# Mutating a minibinder against MarR

The target is the multiple antibiotic resistance protein MarR from Gammaproteobacteria.

Target sequence: MPKQESVDSILQSTKINWPEAYDHISPSILKLLRAHHHIRTDLEELLGHYQIQGADFGILATLRRSGEPYCLSPTTLYHSLLFSSGGLTKVLNRMKQAELIERLDNPDDKRSKLVKLSPMGKELVDAIIVELHKNEQKKLAILSEDEIKQLDTLLSKLLLSWN

Starting binder sequence: PTLREQARLAEARIRPLEGEARELQGHVEAYQALIDADDDDGSPAVKANTRAMYRFAIARHKVVNVILDYEAIARKLYKAADDEDAARRR

The predicted pose of the binder on its target:
């Protein structure tokens, strides 16, 4: 059962029917967009086994990588996650109810509460990241070690365009 | 045994683990259904069911982790067997 048109098919129909677009298209950008879609879909499936959403994982991972005591202000957390306006409060409330995070009084600002990774939240994100890493290795296995290094180098260079 | 036979042996270890992972996932989903059915999000029952759900999710993770390790072993052994065959054709 076909699910998505291939990038090669998109390029071919564009060449035939929309040559003005084709002459200036960057096939690599289309391929990056398709790869990103697959990576996100795989992540959502993995997270579904843990009954959490991508926003939940994003918050857990951000707290985890911040180092002991795994505690951040909502403002710092918001900037690290690039959430849309208003979404963070609802996600934090859900995660607190699920005991994945704790809310602590901020001694320096009574109007805001700090967000801290709970012991359960830490165990969960540590489990998810191991599984995610192994799944990524499985997908990357089609590339040689040199090809993986070259891809990383090229993506690092490309990302400088958005500095 | 040959490299392909070793790979098949690793793969054979996966099937019963897949069954264990499915059973544990069933428990995760059953607890989620109890959580969803409860009108009081903050009740002691919801909190207890949520903790149980995550305990089963972690238990499932441990099984899946072993599955992924066997899959990686098999993948490396098949690759080595393919390389061995290519070398013989040279």

All structures here are predicted, and every verdict on binding comes from scoring their interfaces, not from measurement.

## 1. A57G/D69N

In the binder's second helix, A57 rests against target Y50 and D69 forms a salt bridge with target K134. What does A57G/D69N do?

Predicted affinity is far lower, so the starting design remains the parent sequence. The variant has no reliable placement on MarR. Losing a methyl group, loosening the helix or removing a charge pair could each be responsible.

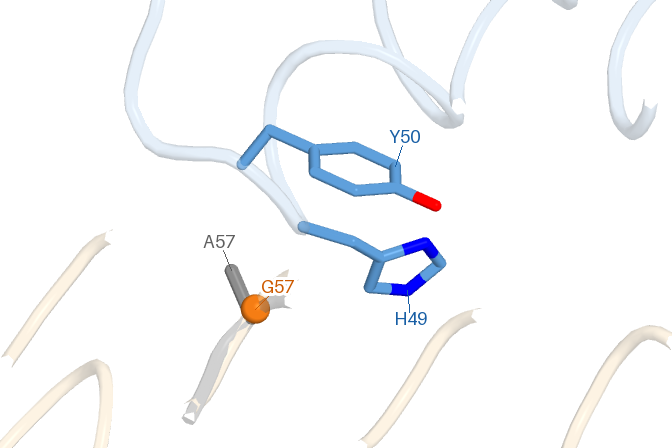
A57G, with the old side chain in gray, the new residue in orange and target H49 and Y50 in blue. Throughout, dashed lines are the polar contacts of just the one model drawn; a bond that most other predictions lack is treated as absent in the text.

## 2. A87R

Binder A87, late in the second helix, has no steady partner on MarR. Does A87R matter?

Predicted binding is about the same, and the mutation is dropped. Arginine finds no partner either, probably because it lies too far away.

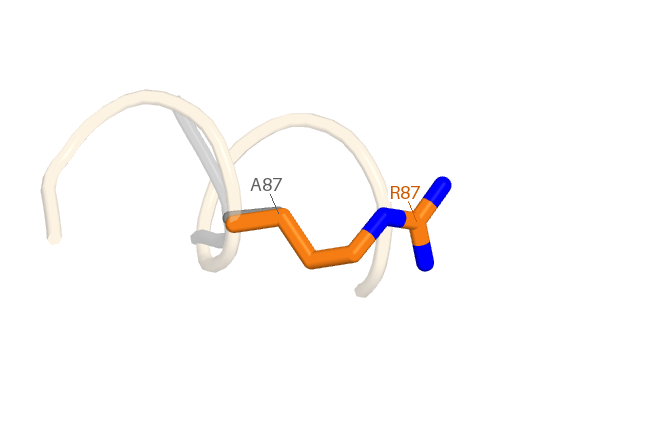
A87R, with no target residue near enough to draw.

## 3. T50I/R75W

Along the binder's second helix, T50 touches target A98 and R75 lies against target K138. How does the more hydrophobic T50I/R75W fare?

It is roughly level by the score and is not kept. I50 still meets target A98, while W75 rests on target A141. Both positions seem to tolerate a sizeable nonpolar side chain.

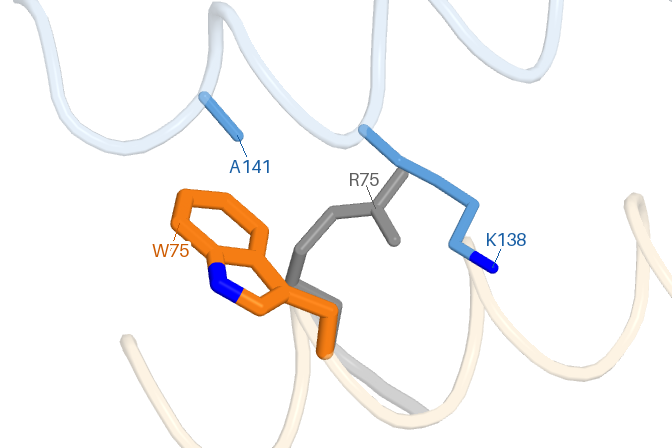
R75W beside target K138 and A141.

## 4. R13K

R13, in the binder's first helix, makes no lasting target contact. What comes of R13K?

Predicted affinity hardly moves, so R13 stays. Lysine preserves the positive charge and likewise leaves MarR alone.

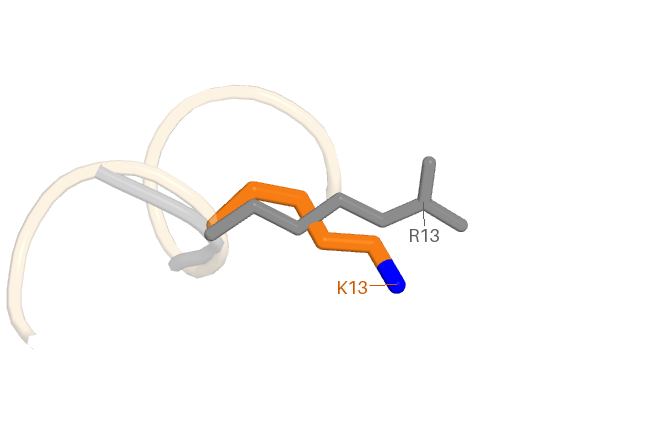
R13K, with no target residue in drawing range.

## 5. Y54A/L68K

On the binder's second helix, Y54 nestles among target L100, M120 and L124, and L68 leans on target K134. What follows from Y54A/L68K?

This variant is a far poorer predicted binder, with no dependable docked arrangement, and is discarded. Alanine probably leaves the hydrophobic patch uncovered, and lysine may repel target K134, but the two effects cannot be separated.

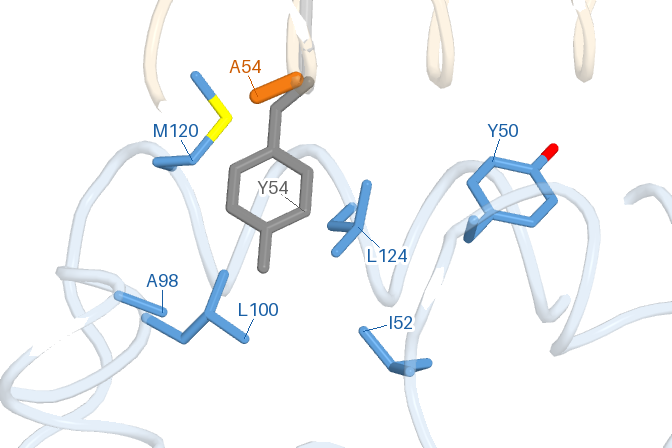
Y54A laid onto the parent's pose, among target Y50, I52, A98, L100, M120 and L124.

## 6. E20R/D41P

Binder E20, in the first helix, has no regular target contact, while D41, in the loop between the helices, grazes target Q97. What does E20R/D41P change?

The pair is predicted to improve binding and enters the parent sequence. The contacts do not explain why: R20 has no steady partner, and P41 still only grazes Q97. A stiffer loop or a more positive net charge might contribute, though neither mutation is tested alone.

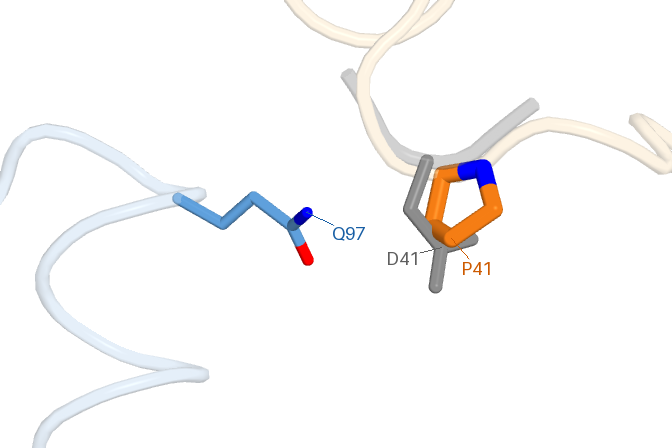
D41P next to target Q97.

## 7. A30G/D39P

Neither A30 in the binder's first helix nor D39 in its loop consistently meets MarR. Does A30G/D39P shift the prediction?

The variant is a comparable predicted binder, and the parent sequence stands. Both new residues remain without steady target contacts.

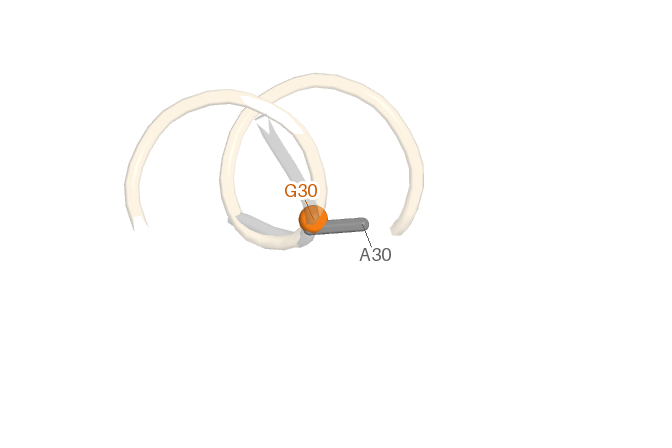
A30G, with no target residue close enough to show.

## 8. Q25E

Q25, in the binder's first helix, sits against target H49. What happens when Q25E turns its amide into a carboxylate?

The mutation is predicted to impair binding and is set aside. E25 hydrogen-bonds to target H49, so the contacts offer no clear explanation. Perhaps that bond fails to repay the cost of drawing a charged group out of water.

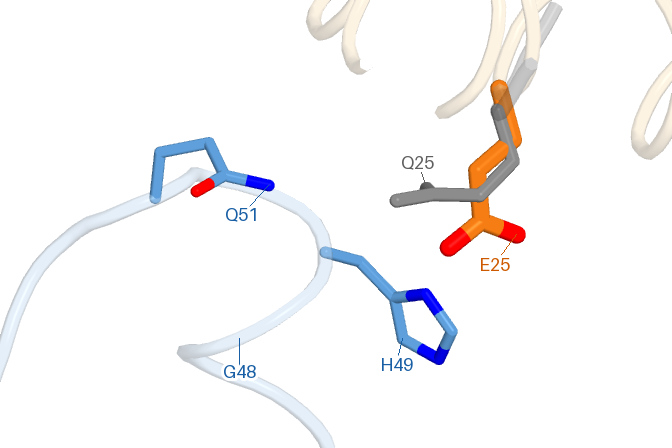
Q25E near target G48, H49 and Q51.

## 9. R13K/D39P

Binder R13 in the first helix and D39 in the loop both lack stable target partners. What does R13K/D39P yield?

Predicted affinity is essentially unchanged, and neither mutation is retained. K13 and P39 also stay out of the interface.

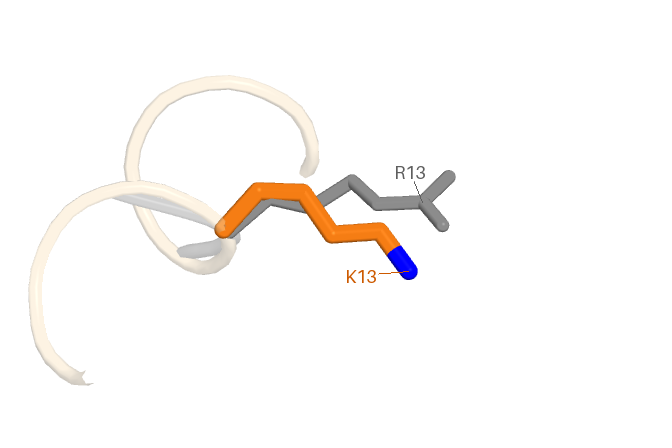
R13K, without any target residue near enough to include.

## 10. D39P

How does D39P behave by itself, at a binder loop position with no steady hold on MarR?

By the score it roughly matches the parent sequence, which keeps D39. Proline adds no contact, and the loop apparently accepts its restricted backbone without benefit.

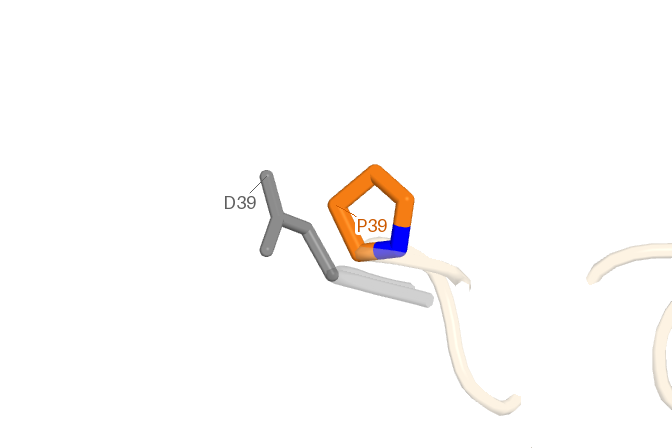
D39P, with the target too distant to draw.

## 11. R60V/H61Y

In the binder's second helix, R60 lies against target H49 and hydrogen-bonds to it. Its neighbour H61 hydrogen-bonds to target Y50 and touches Y50, A127 and V130. Where does R60V/H61Y lead?

The variant is far inferior by the score and is rejected. V60 meets target Y50. Y61 hydrogen-bonds to the backbone of target L46 and presses against L46, Y50, L124, A127, I128 and E131. Other contacts shift too, with binder Q25 and V28 leaving target H49 and Q51.

The larger ring may push the binder out of register, or the loss of arginine may be the problem. More contacts at one residue need not mean a better interface.

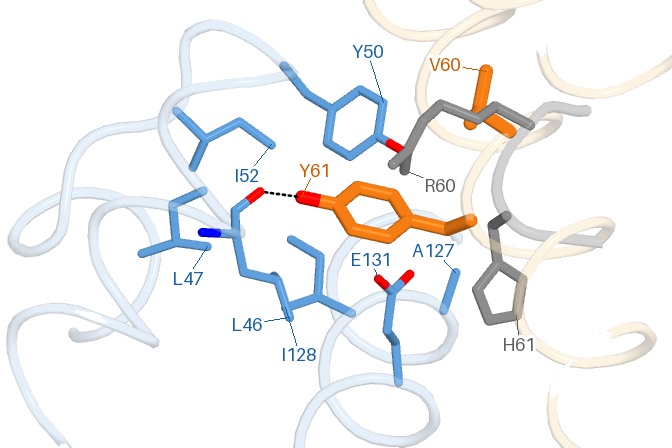
R60V/H61Y amid target L46, L47, Y50, I52, A127, I128 and E131.

## 12. H61G

What if H61G removes that binder side chain altogether, along with its hydrogen bond to target Y50 and its contacts with target A127 and V130?

Predicted affinity is higher, and H61G joins the parent sequence. G61 only brushes target Y50 and E131. Elsewhere, binder I58 reaches target A127, and the backbone of binder P41 hydrogen-bonds to target Q97. Binder N65 trades its hydrogen bond with target K134 for simple contact, and binder R75 leaves target K138.

Histidine may have crowded this spot, so that removing it lets the helix settle. That reading also fits the result with tyrosine.

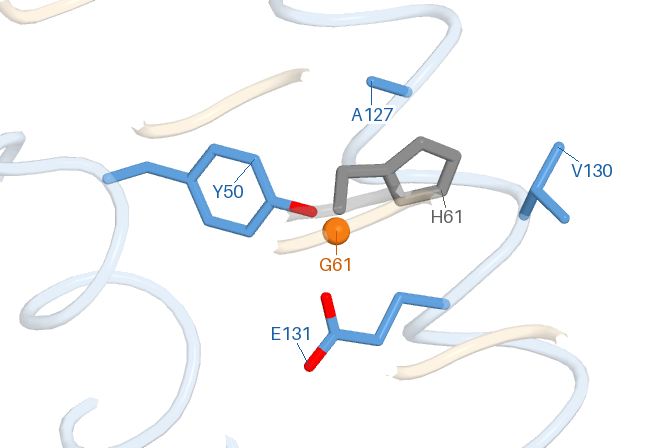
H61G facing target Y50, A127, V130 and E131.

## 13. P1L/A48R

P1 at the binder's tip and A48 in its second helix have no persistent target contacts. What is the effect of P1L/A48R?

Predicted binding stays much the same, and neither mutation is adopted. The new residues do not engage MarR. A salt bridge between binder K47 and target E99 disappears, suggesting that it contributes little.

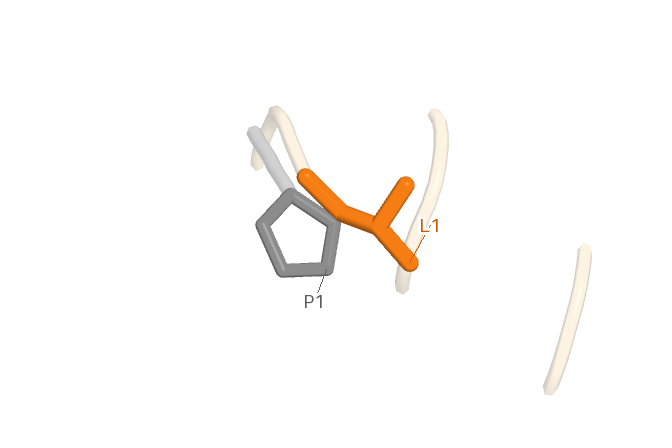
P1L, with no target residue close enough to appear.

## 14. A87R

Binder A87, in the second helix, still lacks a target partner. How does A87R perform in the current parent sequence?

Again the score is about even, and alanine stays. R87 gains no steady contact, while binder Q25 loses its hydrogen bond to target H49 at no evident cost.

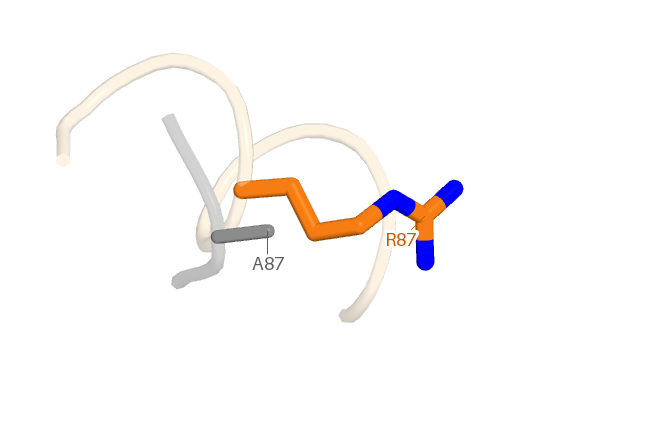
A87R, with all target residues beyond drawing range.

## 15. R75D

R75, in the binder's second helix, now rests on target A141. What does R75D bring?

It makes a poorer predicted binder, so R75 remains. D75 has no steady target contact. Among other shifts, binder I58 leaves target A127 and binder R60 loses its hydrogen bond to target H49. Since tryptophan was tolerated here alongside T50I, reach probably matters more than positive charge.

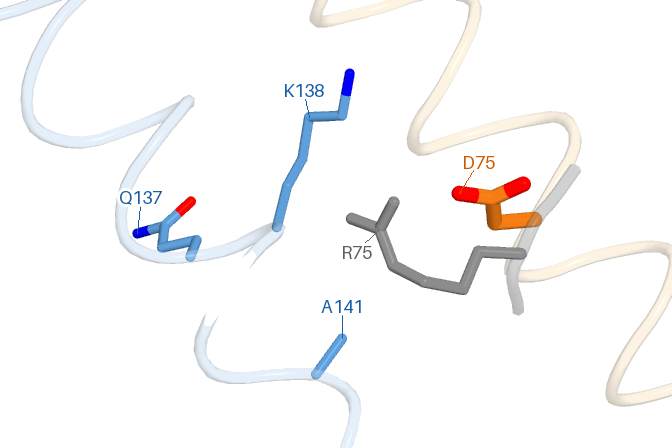
R75D near target Q137, K138 and A141.

## 16. R13K/D39P

With G61 in place, the binder's first-helix R13 and loop D39 still make no lasting contact with MarR. How does R13K/D39P compare now?

Predicted affinity is once more similar, and the parent sequence is unchanged. Neither replacement picks up a partner.

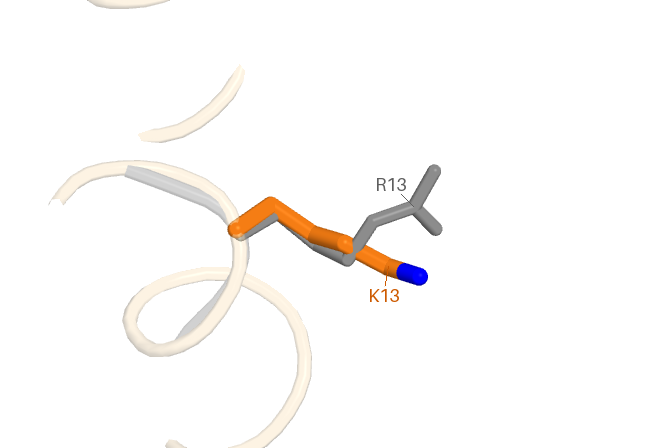
R13K, with no target residue nearby to display.

## 17. R60W/L68E

On the binder's second helix, R60 touches and hydrogen-bonds to target H49, while L68 lies along target K134. What results from R60W/L68E?

The pair is predicted to impair binding severely and is not carried forward. W60 contacts target H49 and Y50 without the hydrogen bond. E68 still touches target K134 and forms a salt bridge with K138, but sits near the like-charged target E131. Binder E71 meanwhile loses its own bridge to K138. Repulsion, a displaced charge pair or the missing arginine could each contribute.

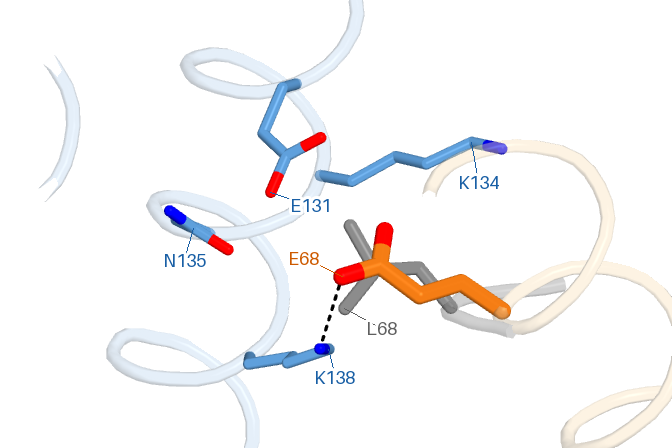
L68E among target E131, K134, N135 and K138.

## What the predictions favor

The best design is variant 12, which carries E20R/D41P/H61G and is a far better predicted binder than the start.

Final binder sequence: PTLREQARLAEARIRPLEGRARELQGHVEAYQALIDADDDPGSPAVKANTRAMYRFAIARGKVVNVILDYEAIARKLYKAADDEDAARRR

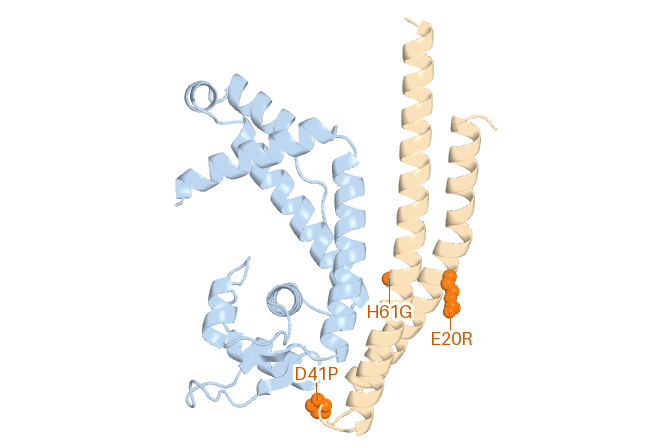
The final complex, with MarR in pale blue, the binder in pale orange and E20R/D41P/H61G marked by orange spheres.

The binder's second helix carries most of the modelled interface. The predictions favor keeping aromatic Y54 against target L100, M120 and L124, small A57 against target Y50, hydrogen-bonding R60 at target H49, nonpolar L68 along target K134 and acidic D69 paired with that lysine. These positions are mutated only in pairs, so their individual importance is uncertain. Binder R51, R55 and E71, never mutated, add salt bridges to target E99, E123 and K138, respectively.

Single mutations give firmer guidance. In the binder, the predictions favor glycine over histidine at 61, neutral glutamine over glutamate at 25 and a long side chain over aspartate at 75. R20 and P41 are favored as a pair, while the other mutations away from the interface make little difference. The modelled results argue against stripping the hydrophobic contacts, placing either charge at binder position 68 or adding bulk at binder position 61.